Mutations in a nanobody designed against a DUF1905 domain-containing protein

A tryptophan on one strand of the DUF1905 domain-containing protein is the only aromatic residue in the site this nanobody faces. The rest of the site includes an alanine-bearing loop, a nonpolar stretch of methionine, proline and isoleucine, and several basic side chains. All structures and binding changes described here are computed from a prediction of each variant's interface, not measured.

Target sequence: MAEKSALQFDARLRVAPEAASWTVFDVPGSRAFFGTGRPVRVTGTIDDQPVAITLMPIGNGAHVGPVKAATRAALGKAAGDLVRVRLNGPVA

Starting nanobody: QVQLVESGGGVVQPGRSLRLSCAASGFTNYPYIMGWYRQAPGKQRELVASIILIDGDTNYADSVKGRFTISRDNSKNTMYLQMNSLKPEDTAVYYCATYGFEEDRLTIYWGQGTQVTVSS

Residues are numbered sequentially along each chain, not by an antibody scheme. Each trial mutates the parent sequence, meaning the best nanobody so far, and is compared with it.

Trial 1 combines Ile33→Met in CDR1 with Arg105→Ile in CDR3. Ile33 rests against target Ala19, Ala20 and Met56, and Arg105 against target Ile58. The variant ranks worse. It cannot be placed reliably on the target, and the effects of the two mutations cannot be separated.

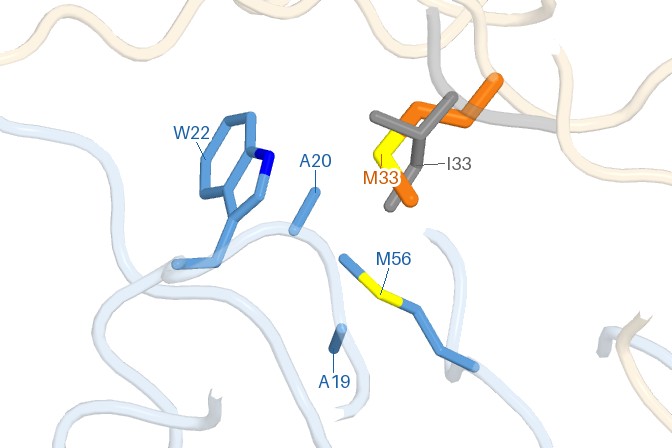
Ile33→Met near target Ala19, Ala20 and Met56, with the old side chain gray, the new one orange and target residues blue. Here and below, any dashes link polar atoms that lie close in one sampled model; the text counts only contacts that most of the models share.

Trial 2 makes Asp57→Ile in CDR2, where the aspartate lies against target Trp22 and Lys68. The variant is predicted to bind much more weakly. Its position is uncertain, but a branched hydrocarbon is plausibly a poorer neighbour for the lysine than a carboxylate is.

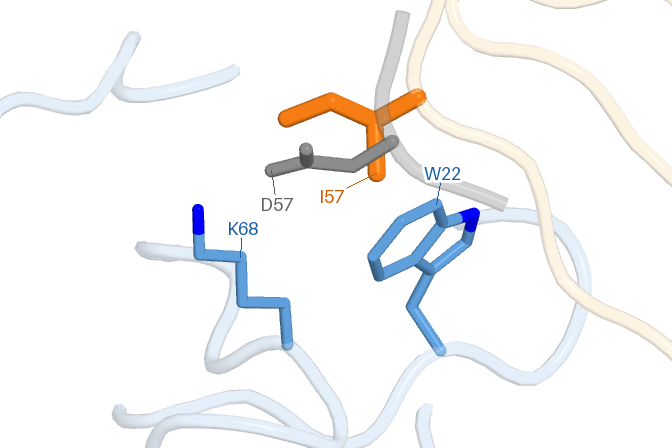
Asp57→Ile beside target Trp22 and Lys68.

Trial 3 pairs Tyr32→Phe in CDR1 with Phe101→Asp in CDR3. Tyr32 contacts target Pro39 and Met56, while Phe101 covers target Gly37, Arg38, Pro39 and Pro57. The pair is predicted to bind better, and both mutations enter the parent sequence. Phe32 meets target Thr54 and Met56, and Asp101 forms a salt bridge with target Arg38 while staying against Pro39. The new charge pair could help, as could removing a hydroxyl from a nonpolar contact, but neither mutation is tested alone.

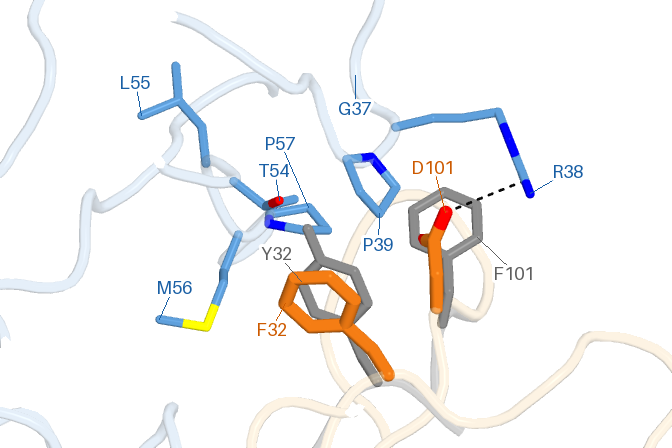
Tyr32→Phe and Phe101→Asp with target Arg38, Pro39, Thr54 and Met56.

Trial 4 changes two CDR2 aspartates, Asp55→Ile and Asp57→Asn. Asp55 has a salt bridge to target Arg41, and Asp57 touches target Trp22. The variant ranks far worse and has no dependable binding geometry. Removing two negative charges opposite a basic surface is a likely cause, although the share of each is unknown.

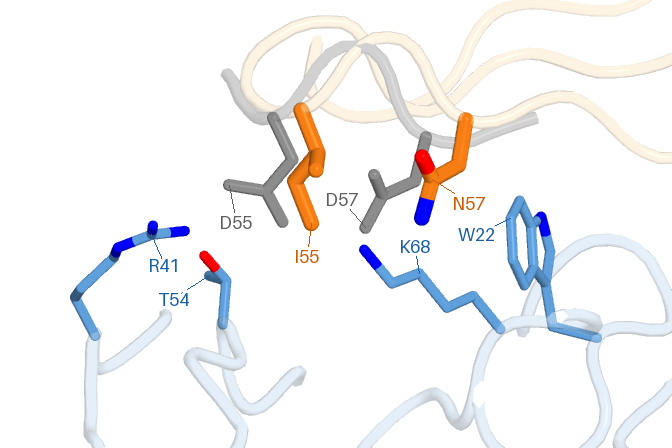
Asp55→Ile and Asp57→Asn with target Trp22, Arg41, Thr54 and Lys68.

Trial 5 introduces Asp57→Tyr, again replacing the aspartate next to target Trp22. This design is predicted to bind worse. The tyrosine contacts target Trp22 and Lys68 and hydrogen-bonds to the backbone of target Ala52. These contacts apparently do not repay the loss of the negative charge, which isoleucine and asparagine also lack.

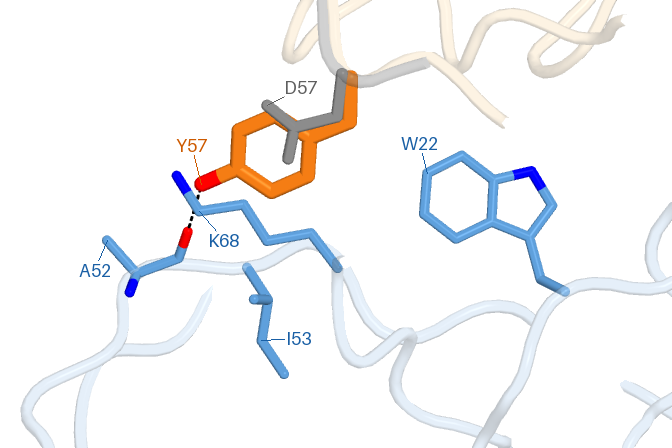
Asp57→Tyr among target Trp22, Ala52 and Lys68.

In trial 6, Ile52→Val shortens a CDR2 side chain that sits against target Trp22 and Pro66. Predicted binding is much weaker, and no trustworthy complex emerges. Valine is only one carbon smaller, which suggests that this hydrophobic contact needs the full reach of isoleucine.

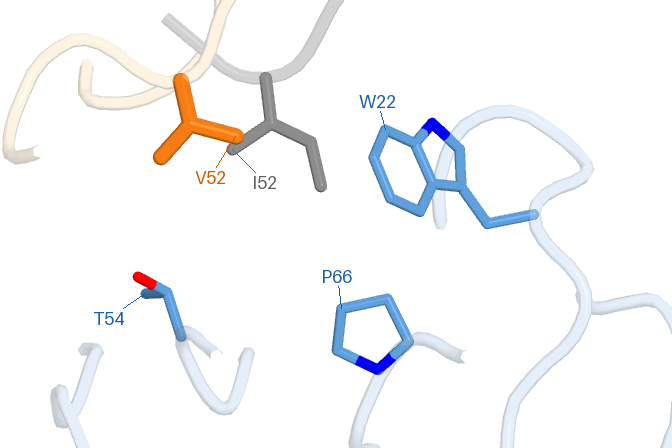
Ile52→Val with target Trp22, Thr54 and Pro66.

Trial 7 installs two aromatic rings, Ile33→Phe and Ile52→Phe. Ile33 touches target Ala20 and Met56, and Ile52 touches target Trp22 and Pro66. The result ranks far worse. Its contacts cannot be assigned with confidence, though either ring may be too bulky for a space that accommodates isoleucine.

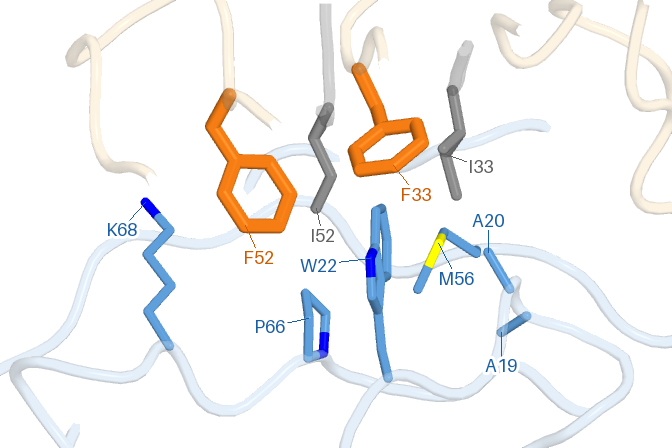
Ile33→Phe and Ile52→Phe with target Ala20, Trp22, Met56 and Pro66.

Trial 8 makes Ile33→Leu, reshaping the side chain that faces target Ala20 and Met56. The variant is predicted to bind more tightly and becomes the parent sequence. Leu33 itself retains only the Ala20 contact, but nanobody Asn59 and Glu103 gain hydrogen bonds to the target backbone at Ala20 and Gly37, respectively. Moving the branch point outward may let the surrounding loops settle more closely onto the target.

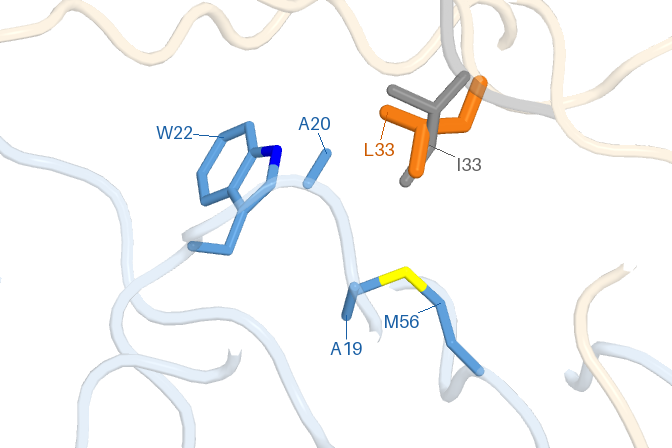
Ile33→Leu near target Ala19, Ala20, Trp22 and Met56.

Trial 9 tests Ser50→Arg in CDR2, where the serine hydrogen-bonds to target Trp22. This variant is predicted to bind far worse. Its placement is unresolved, but a long, charged side chain probably cannot fit where a small hydroxyl meets the tryptophan.

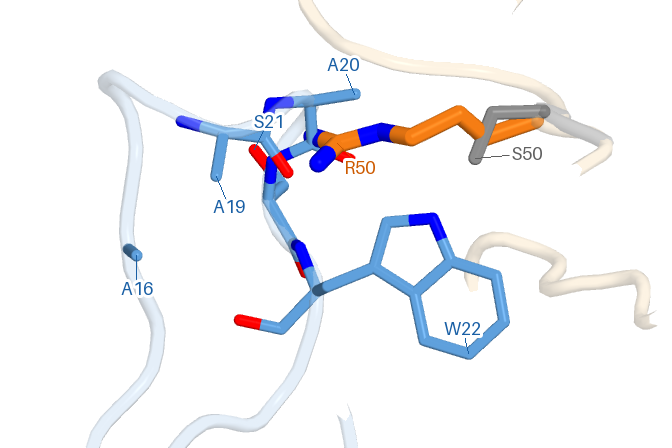
Ser50→Arg, laid onto the parent's pose, near target Ala20, Ser21 and Trp22.

In trial 10, Asp101→Tyr replaces the residue that touches target Pro39 and holds target Arg38 through a salt bridge and a backbone hydrogen bond. The variant ranks about the same, and the parent sequence keeps Asp101. The ring lies along target Arg38, Pro39 and Pro57. Elsewhere, some packing is gained and some lost, and nanobody Glu103 gives up its salt bridge to target Arg31. Nonpolar contact seems able to stand in for charge pairing here.

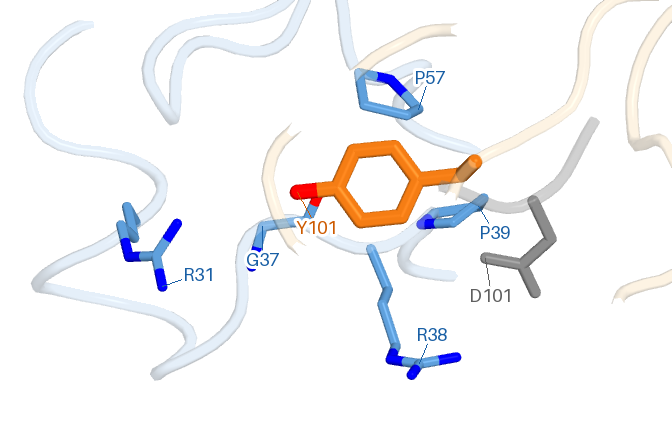
Asp101→Tyr with target Arg31, Arg38, Pro39 and Pro57.

Trial 11 makes Tyr99→Leu in CDR3, where the tyrosine leans on target Ala20. The design is predicted to bind much more weakly. Leucine reaches both target Ala19 and Ala20, so its own contacts do not explain the drop. Nanobody Asn59 loses its hydrogen bond to target Ala20 and nanobody Leu106 leaves target Pro57, suggesting that the ring helps position other interface residues.

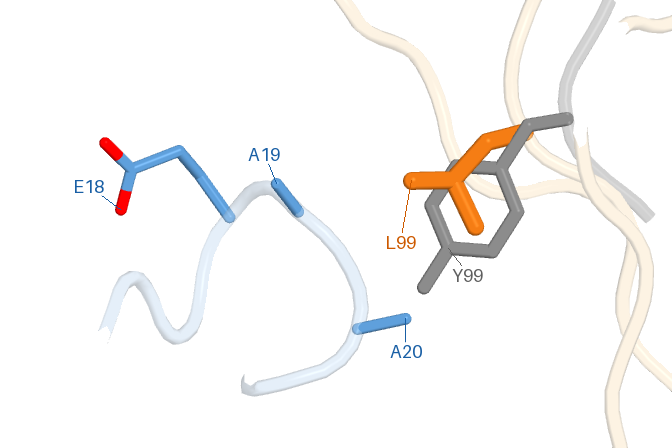
Tyr99→Leu beside target Glu18, Ala19 and Ala20.

Trial 12 combines Asn29→Gln with the reversion Leu33→Ile, both in CDR1. Asn29 only grazes target Arg38, and Leu33 contacts target Ala20. The combination ranks worse. Gln29 remains just as peripheral, and Ile33 regains target Met56. CDR3 picks up some contacts, but its Glu103 loses those with target Arg31 and Gly37. Given trial 8, the reversion is the likelier cause, although a contribution from Gln29 is not excluded.

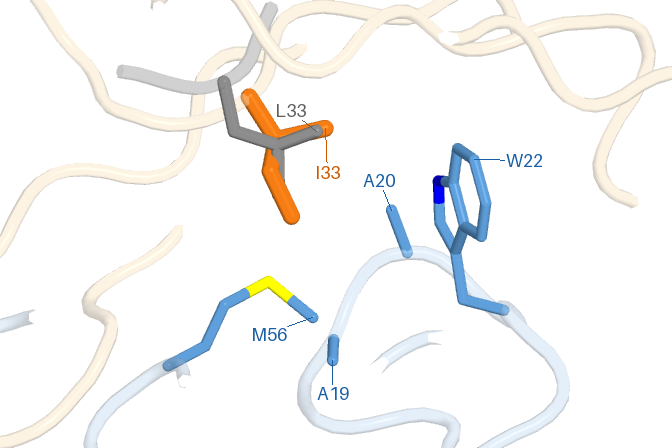
Leu33→Ile near target Ala19, Ala20 and Met56.

Trial 13, Ser50→Thr, adds a methyl group to the serine that hydrogen-bonds to target Trp22. Predicted binding is far worse. Threonine preserves the hydrogen bond, but nanobody framework residue Leu47 comes away from target Ala20 and Ser21. Together with the arginine result, this implies that position 50 has little room beyond a serine.

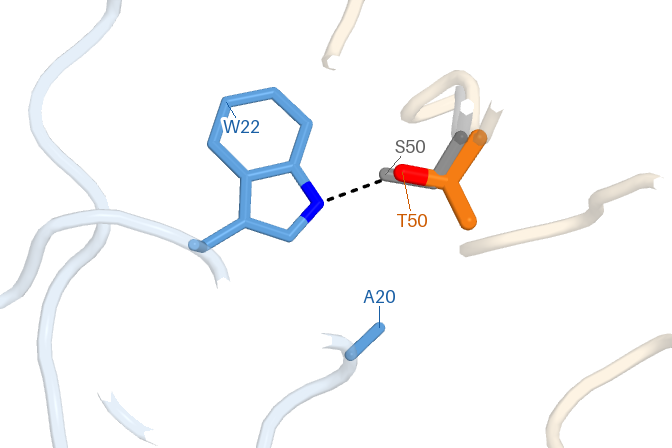
Ser50→Thr beside target Ala20 and Trp22.

Trial 14 places Leu33→His at the contact with target Ala20. The variant ranks far worse. Histidine makes only glancing contact with target Trp22 and Met56, and its flat, polar ring is probably a poor match for a surface of alanine and methionine side chains.

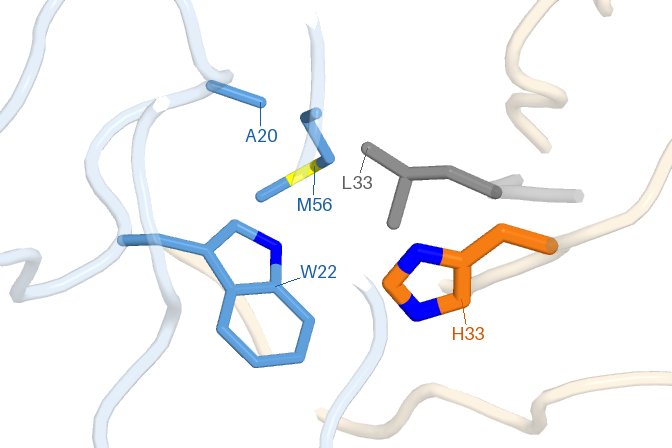
Leu33→His with target Ala20, Trp22 and Met56.

In trial 15, Leu106→Val shortens a CDR3 residue that touches target Ala19, Met56 and Pro57. The variant is predicted to bind much more tightly and is carried forward as the parent sequence. Val106 lies against target Pro57 and Ile58. Nanobody Phe32 now reaches target Pro57, and nanobody Leu33 adds target Ala19 and Met56, although contacts with target Gly37 and Lys68 are lost. The smaller side chain may give CDR1 room to close onto the nonpolar patch.

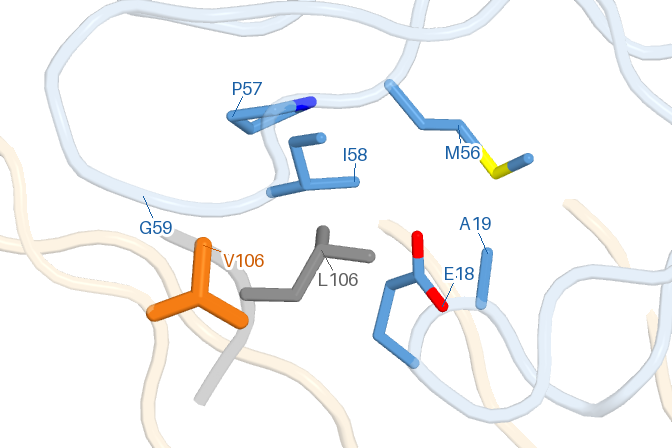
Leu106→Val with target Ala19, Met56, Pro57 and Ile58.

Trial 16 tests Ile52→Tyr, at a position now surrounded by target Trp22, Thr54, Met56 and Pro66. It ranks far worse, and the modelled complex is too uncertain to interpret. With valine also disfavoured, and phenylalanine as part of a pair, the space appears closely matched to isoleucine.

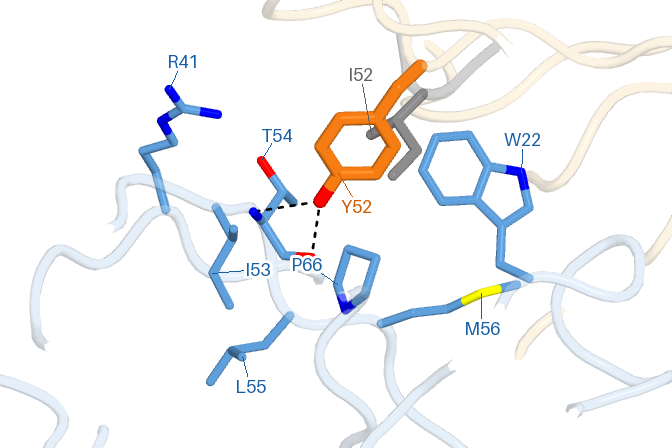
Ile52→Tyr among target Trp22, Thr54, Met56 and Pro66.

Trial 17 makes Asp101→Leu, replacing the aspartate that pairs with target Arg38 and contacts target Pro39 and Pro57. Predicted binding is essentially unchanged, so the parent sequence stands. Leucine rests against target Arg38 and Pro57, while nanobody Tyr30 gains a hydrogen bond to that arginine. As with tyrosine at position 101, other contacts seem to compensate for the salt bridge.

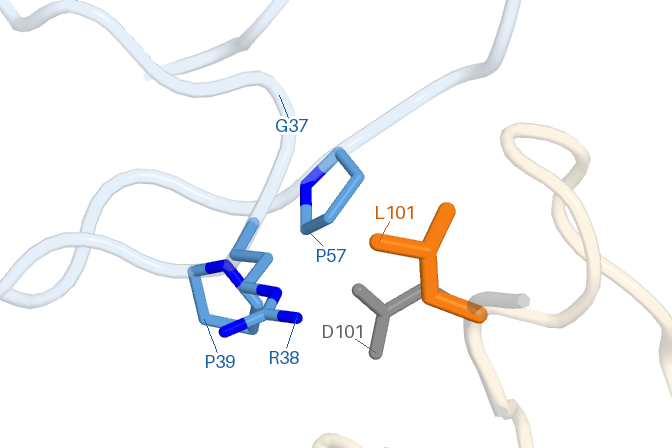
Asp101→Leu near target Arg38, Pro39 and Pro57.

Trial 18 joins Phe32→Trp with Asp55→Ala. Phe32 covers target Pro39, Met56 and Pro57, while Asp55 pairs with target Arg41 and hydrogen-bonds to the side chain and backbone of target Thr54. The variant is predicted to bind far more weakly. Trp32 keeps the same neighbours, but Ala55 scarcely reaches the target, and nanobody Asp101 loses its salt bridge to target Arg38. Loss of the Asp55 interactions is a plausible cause, consistent with trial 4, though the larger ring may also contribute.

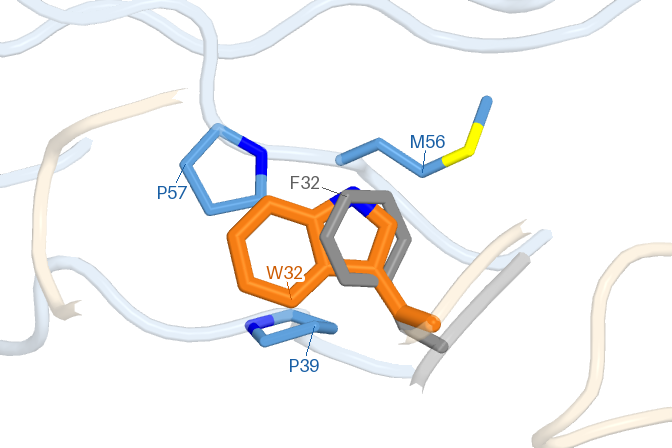
Phe32→Trp against target Pro39, Met56 and Pro57.

The best design overall comes from trial 15 and carries Tyr32→Phe, Ile33→Leu, Phe101→Asp and Leu106→Val. It ranks far better than the starting nanobody, and its interface is predicted with confidence.

Final nanobody: QVQLVESGGGVVQPGRSLRLSCAASGFTNYPFLMGWYRQAPGKQRELVASIILIDGDTNYADSVKGRFTISRDNSKNTMYLQMNSLKPEDTAVYYCATYGDEEDRVTIYWGQGTQVTVSS

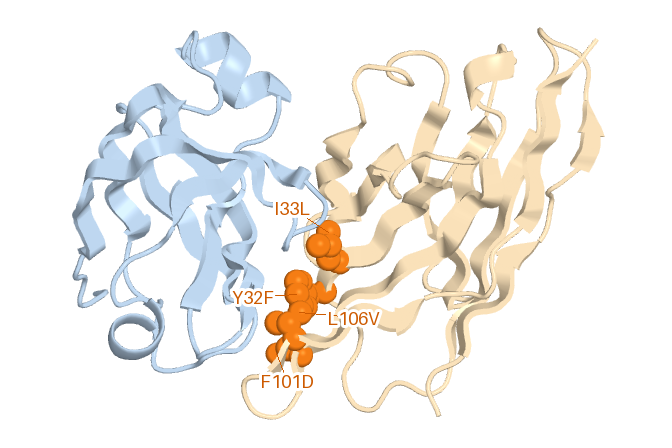
The final complex, with the target pale blue, the nanobody pale orange and the side chains that differ from the start as orange spheres.

The predictions favor a binder that fits closely around target Trp22, using a small hydrogen-bonding serine at position 50 and isoleucine at 52, with nanobody Asn59 bonding to the adjacent target backbone. Over the target's nonpolar Ala19, Ala20, Met56 and Pro57, they favor phenylalanine at 32, leucine at 33, tyrosine at 99 and a compact valine at 106. Aspartates at 55 and 57 complement target Arg41 and Lys68, although the evidence for 55 comes only from paired mutations. Position 101, facing target Arg38, is more permissive, with aspartate, tyrosine and leucine ranking alike. The changes predicted to be costly, and so best avoided, are enlarging position 50, resizing 52, putting a ring at 33, exchanging the ring at 99 for leucine and removing negative charge from CDR2.